Substitutions in a minibinder against Gemmatimonadota arsenate reductase

The starting design is a 63-residue helical minibinder, modelled with its first and third helices against arsenate reductase from Gemmatimonadota.

Target sequence: MMKRTVLFLCTKNSARSQMAEAILNYRGGDRFTAYSAGSSPAEAIHPAAALILSDAGHDMADRKPKPMNAFANVKMDFVITLCDNMKESCPVFPGQPVLAHWGMPDPAEIKGSEAEKAQAFKKTMLEISQRISLFLNIPMEKLDRMAIEKKVSEIGAQTFN

Starting binder: SDKEEKLFDELFALIFEYADNEGSEETLEKMIEVFEKAGAESEEAYKLIIKIFLAAIKYYDPN

Structure prediction before any mutation:
Amino acid sequence: MMKRTVLFLCTKNSARSQMAEAILNYRGGDRFTAYSAGSSPAEAIHPAAALILSDAGHDMADRKPKPMNAFANVKMDFVITLCDNMKESCPVFPGQPVLAHWGMPDPAEIKGSEAEKAQAFKKTMLEISQRISLFLNIPMEKLDRMAIEKKVSEIGAQTFN
Amino acid sequence: SDKEEKLFDELFALIFEYADNEGSEETLEKMIEVFEKAGAESEEAYKLIIKIFLAAIKYYDPN
Repeated sequence: MMKRTVLFLCTKNSARSQMAEAILNYRGGDRFTAYSAGSSPAEAIHPAAALILSDAGHDMADRKPKPMNAFANVKMDFVITLCDNMKESCPVFPGQPVLAHWGMPDPAEIKGSEAEKAQAFKKTMLEISQRISLFLNIPMEKLDRMAIEKKVSEIGAQTFN
Repeated sequence: SDKEEKLFDELFALIFEYADNEGSEETLEKMIEVFEKAGAESEEAYKLIIKIFLAAIKYYDPN
């Protein structure tokens, strides 16, 4: 049975989108296949993201930042942007995917003590996990496309205090 | 375990020290010391630390 495809986008594809790809594939892999890419991909996954994902039990094999054009010919059901600069500049992907924006800060850019930087990565992973939980609870088989698009977009407006 | 939690915290701190020192050789030497200590404890810890170390180098000093 064909799974629905989800592409997560951020600038570097080194932290936020890597976490989202890993978490959705782990928790929803029976229903979804998740991918991630960046507009200006880093040379590697951020080491703090790799550490926190590995500590949570995720396999770290083959987690490399990828350019968006690696998916230029892949039909996507959902395209979800995680950084503000891509909200309005997201390229067109084939298949007229549902577009949504779940903007959040890049944890690699947080200034402060080592503890504050570590907390930024932990907070980012928690917020992504919470948004993916809401995404997985959408009864997609009971909804038309417009209703799905509205619910997925509303997840981006959620705050987790 | 208490040892695993302490290792995790040490690695987190070293990642950000490496970033703040722009990939300094001194910080890399500290990572190697943690690496050698963890290798004495388990092969899985050893493999994880190698991946973290390589990711830090590639991310902050790709040349």

On binder helix 1, Phe8, Leu11, Phe12 and Ile15 cover a nonpolar patch formed by target Pro47, Ala48 and Leu51. Binder Phe16 lies between target Ala48 and the helix bearing Glu114, Lys117, Ala118 and Phe121, while binder Asp20 forms a salt bridge with Lys117. Helix 3 also meets the patch, and its Tyr59 and Tyr60 hydrogen-bond to target Lys12 and His46, respectively. All structures and binding effects here are computed predictions, not measurements. Each candidate is made from, and compared with, the best design so far, called the incumbent.

1. Ile15Val is predicted to weaken binding. Isoleucine reaches target Pro47, Ala48 and Leu51, whereas valine keeps only Pro47. The shorter side chain probably leaves the nonpolar patch less well covered.

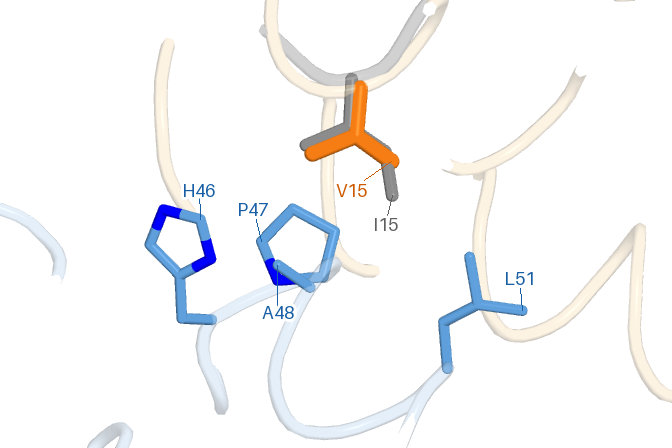
Ile15Val beside target Pro47, Ala48 and Leu51, with the old side chain gray, the new one orange and target residues blue. In every panel, a dashed line is a polar contact in that particular model; the discussion ignores those that don't recur across predictions.

2. Leu11Lys is expected to reduce affinity. Either side chain touches target Leu51, but a charged lysine is plausibly a poorer partner for it. A new salt bridge from binder Asp9 to target Lys122 does not compensate.

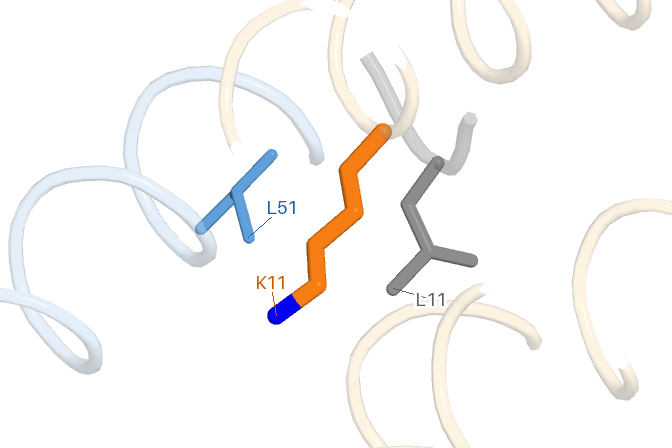
Leu11Lys beside target Leu51.

3. Phe16Val is predicted to weaken binding greatly. The phenylalanine ring spans target Ala48, Glu114, Lys117, Ala118 and Phe121. With valine the binder cannot be placed reliably, which suggests that the ring anchors it.

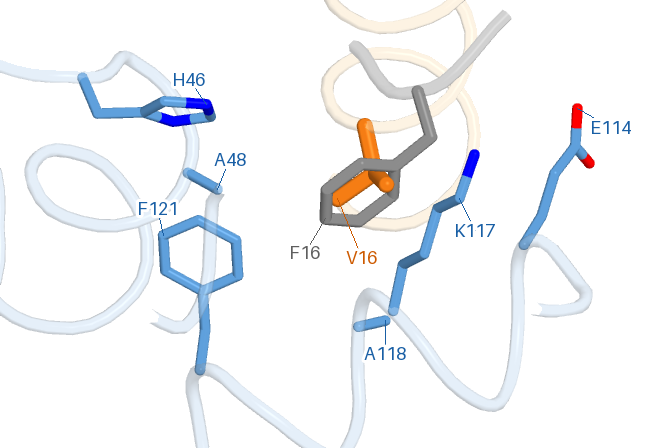
Phe16Val with target Ala48, Lys117, Ala118 and Phe121.

4. Ala13Thr leaves predicted binding about the same. Both residues only graze target Glu114 from helix 1, and the starting design remains the incumbent.

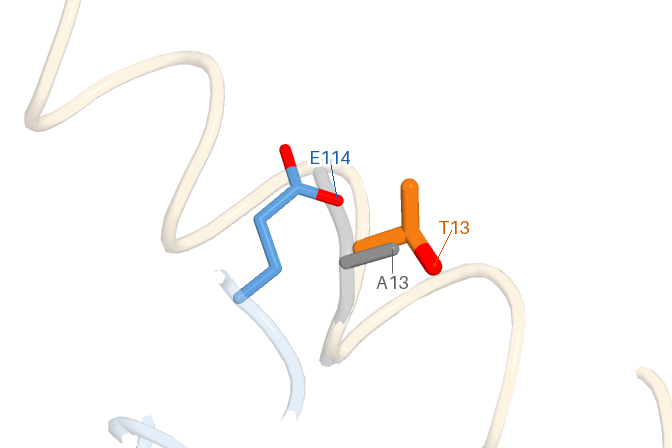
Ala13Thr near target Glu114.

5. Phe12Leu/Ala13Glu is predicted to strengthen binding and becomes the incumbent. Leu12 keeps the phenylalanine's contacts with target Ala48, Leu51, Ala118 and Lys122 and adds target Ile52. Glu13 rests against target Glu114 and Ala115, despite sharing the former's charge, and binder Asp9 pairs with target Lys122. A closer fit along helix 1 may explain the gain, but neither substitution can be credited alone.

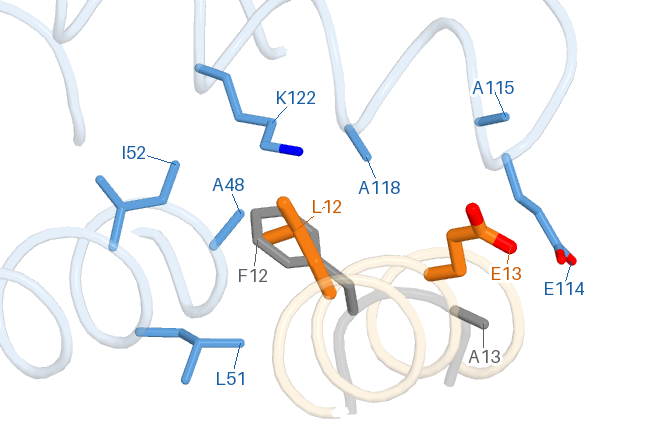
Phe12Leu/Ala13Glu among target Ala48, Leu51, Ile52, Glu114, Ala115 and Lys122.

6. With Glu4Leu, affinity is expected to fall. Neither residue, early in helix 1, makes a lasting contact with the target. Binder Phe8 and Leu12 lose touch with target Lys122, but the contacts do not show how the substitution causes this.

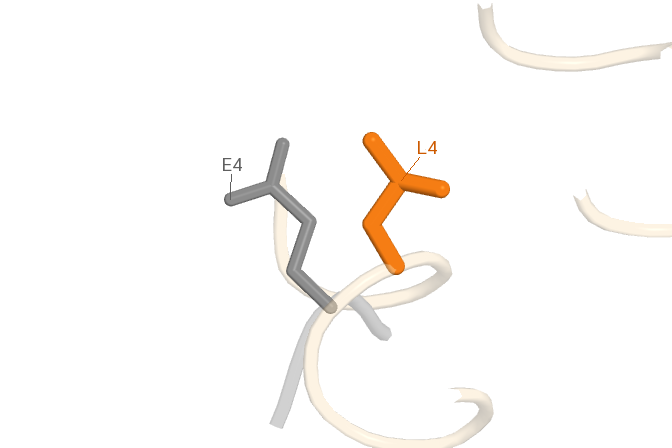
Glu4Leu, with the old binder laid onto the new pose.

7. Phe16Gln/Lys58Tyr is predicted to weaken binding sharply. The binder sits differently: Gln16 holds none of the ring's contacts, and Tyr58 on helix 3 loses the lysine's contact with target Ala44. Candidate 3 makes the missing ring a likely cause, though the two effects are not separated.

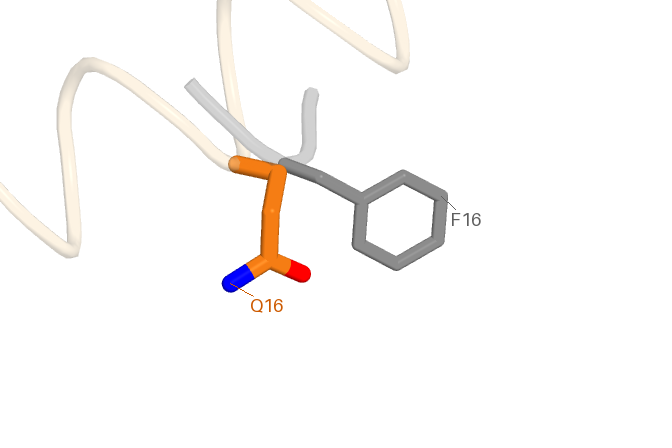
Phe16Gln, with the old binder superimposed on the new pose.

8. Glu17Ala/Tyr60Glu is expected to reduce affinity substantially. Ala17 on helix 1 touches target Glu114 and removes a like charge from its vicinity. Glu60, however, loses the tyrosine's hydrogen bond and packing with target His46, and binder Tyr59 parts from target Ser14 and Ala42. Trading a ring for a carboxylate may outweigh any relief of repulsion.

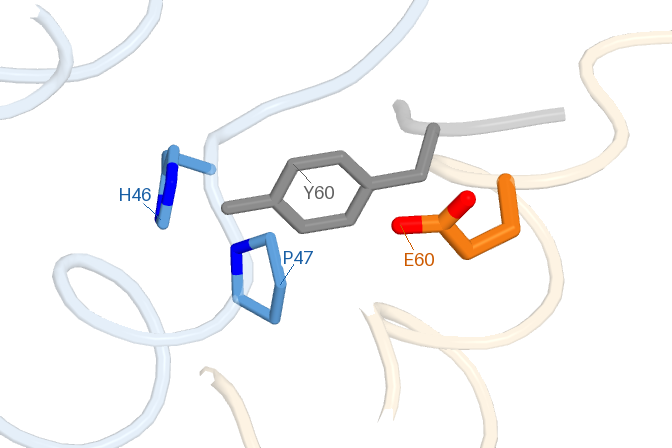
Tyr60Glu near target His46 and Pro47.

9. Ala56Met is expected to enhance affinity and is carried forward. Both residues meet target Pro47 from helix 3, and the longer, flexible methionine may cover the proline ring more fully. Elsewhere, binder Leu48 gains contact with target Ser54, while binder Tyr60 loses its packing against target His46.

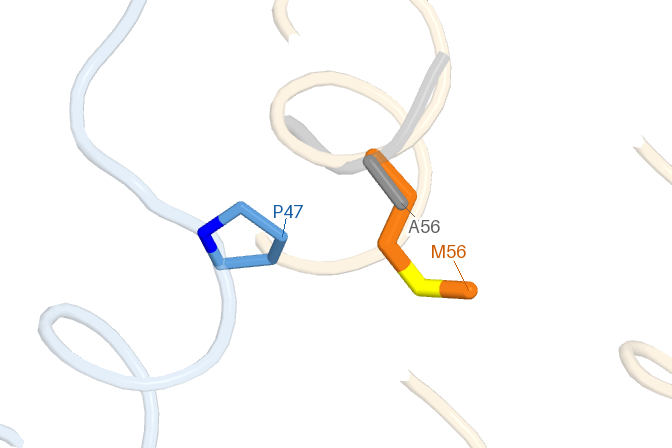
Ala56Met beside target Pro47.

10. Ile52Ala, on binder helix 3, is predicted to weaken binding greatly. Isoleucine lies against target Ala50 and Leu51, but alanine reaches only Leu51. The hydrogen bond from binder Tyr60 to target His46 also disappears, so bulk here probably helps seat the whole helix.

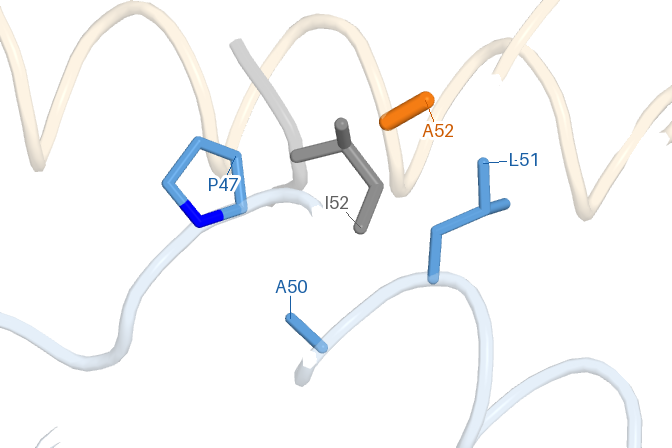
Binder Ile52Ala with target Pro47, Ala50 and Leu51.

11. Glu13Lys/Ala55Leu makes little difference to expected affinity and is not kept. Lys13 touches target Glu114 and Ala115 just as glutamate does, and Leu55 on helix 3 adds target Ile45 to alanine's contact with Pro47. Both positions may be tolerant, or the effects may cancel.

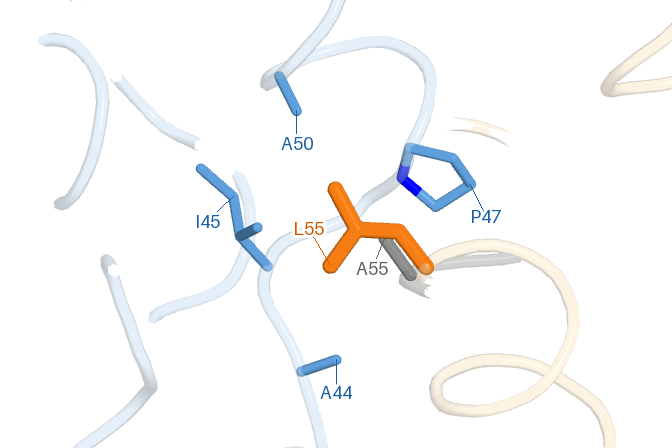
Ala55Leu near target Ala44, Ile45, Pro47 and Ala50.

12. Phe16Thr/Ala55Thr is expected to reduce affinity severely. In the incumbent, Phe16 bridges two target helices and Ala55 meets target Pro47; the candidate has no dependable binding arrangement. This fits a need for the ring at position 16, although Thr55 may contribute.

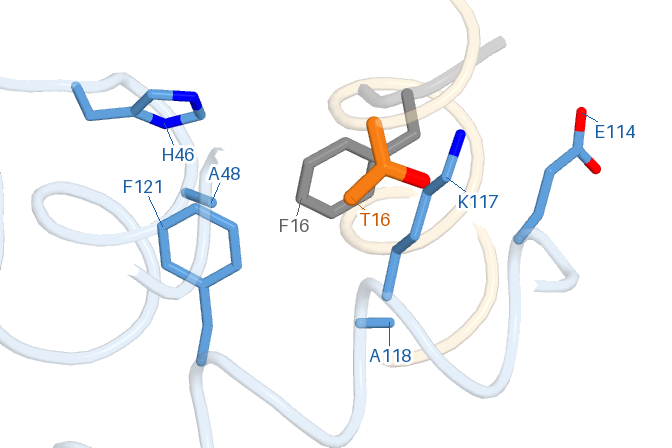
Phe16Thr with target His46, Ala48, Lys117 and Phe121.

13. Predicted binding is essentially unchanged by Leu28Ile, and the incumbent stays. The position is on helix 2, where neither side chain consistently reaches the target.

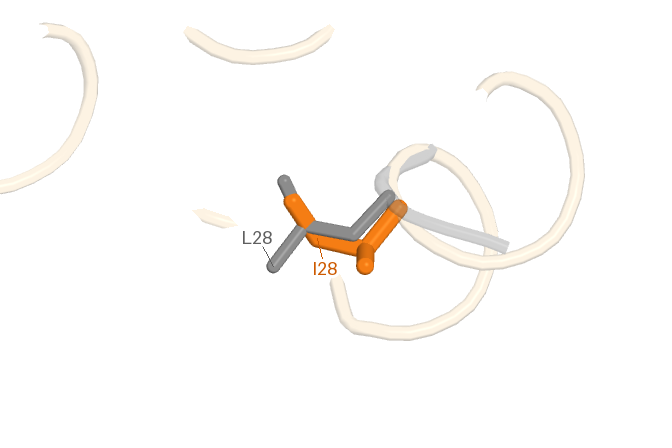
Leu28Ile, with no target residue close enough to draw.

14. Tyr59Ser is predicted to weaken binding markedly. Tyrosine hydrogen-bonds to target Lys12 and lies against Ala42, His46 and Pro47, whereas serine only brushes Pro47. Binder Ala55 and Lys58 also lose contacts. A small polar residue apparently offers too little surface to hold this end of helix 3 down.

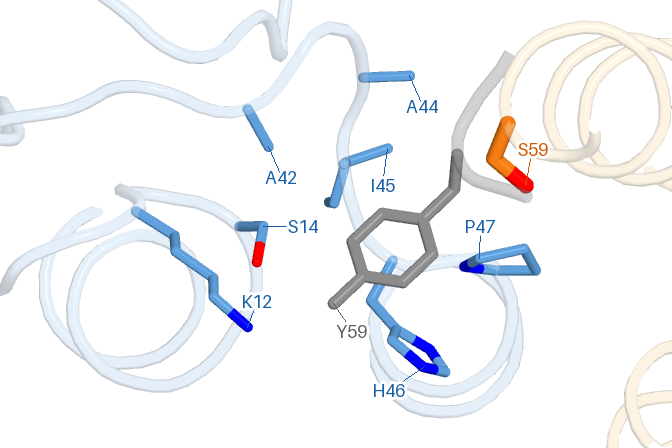
Tyr59Ser with target Lys12, Ala42, His46 and Pro47.

15. Phe16Val, now made in the current incumbent, is again expected to reduce affinity greatly. This time the binder can be placed: valine retains target Lys117, Ala118 and Phe121 but misses His46, Ala48 and Glu114. It seems too short to span both sides of the site, so nonpolar character alone is probably insufficient.

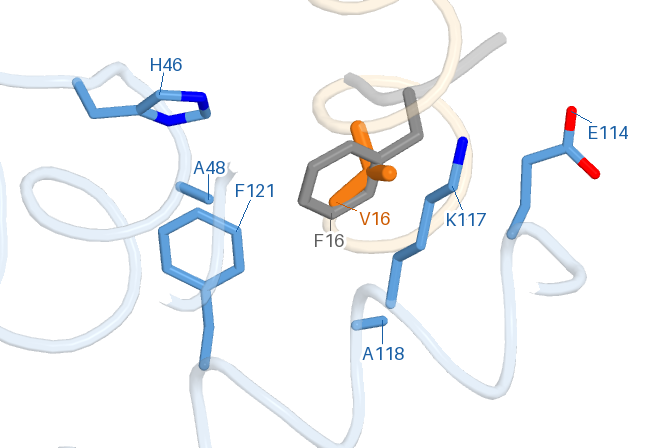
Phe16Val among target His46, Ala48, Glu114, Lys117, Ala118 and Phe121.

16. Tyr59Leu/Tyr60Phe is predicted to strengthen binding and becomes the incumbent. Leu59 exchanges the tyrosine's contacts, including the hydrogen bond to target Lys12, for contact with target Ala44. Phe60 gives up the hydrogen bond to target His46 and lies against His46 and Pro47. Binder Lys51 also gains contact with target Met60. Nonpolar packing appears to more than replace the two hydrogen bonds, though the gain belongs to the pair.

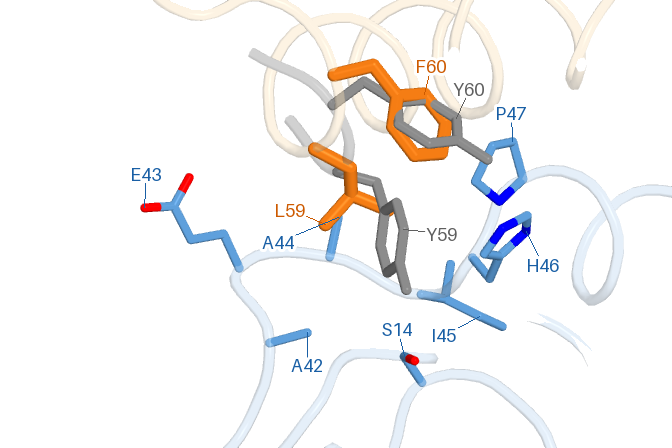
Tyr59Leu/Tyr60Phe beside target Ala44, His46 and Pro47.

The best design is candidate 16, which carries Phe12Leu/Ala13Glu/Ala56Met/Tyr59Leu/Tyr60Phe. It is predicted to bind far more strongly than the starting design, and its interface is modelled with confidence.

Final binder: SDKEEKLFDELLELIFEYADNEGSEETLEKMIEVFEKAGAESEEAYKLIIKIFLAMIKLFDPN

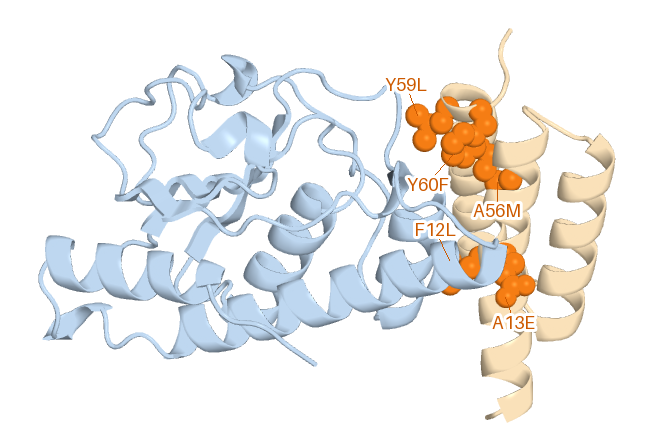
The final complex, with the target pale blue, the binder pale orange and side chains that differ from the start as orange spheres.

The predictions favor a binder that covers target Pro47, Ala48 and Leu51 with well-fitted nonpolar side chains. On binder helix 1, that means phenylalanine at 16 to reach across to target Phe121, isoleucine at 15, leucine at 11, and Leu12 together with Glu13. On helix 3, they favor isoleucine at 52, methionine at 56, and Leu59 with Phe60, a pair that does without the tyrosine hydrogen bonds. Binder Asp9 and Asp20 form modelled salt bridges with target Lys122 and Lys117, though neither is tested by substitution.

The changes to avoid are small or polar residues at binder position 16, truncation at 15, 52 or 59, lysine at 11 and, probably, a negative charge at 60. Positions outside the interface also need care: isoleucine is tolerated at 28, but leucine at 4 is predicted to weaken binding.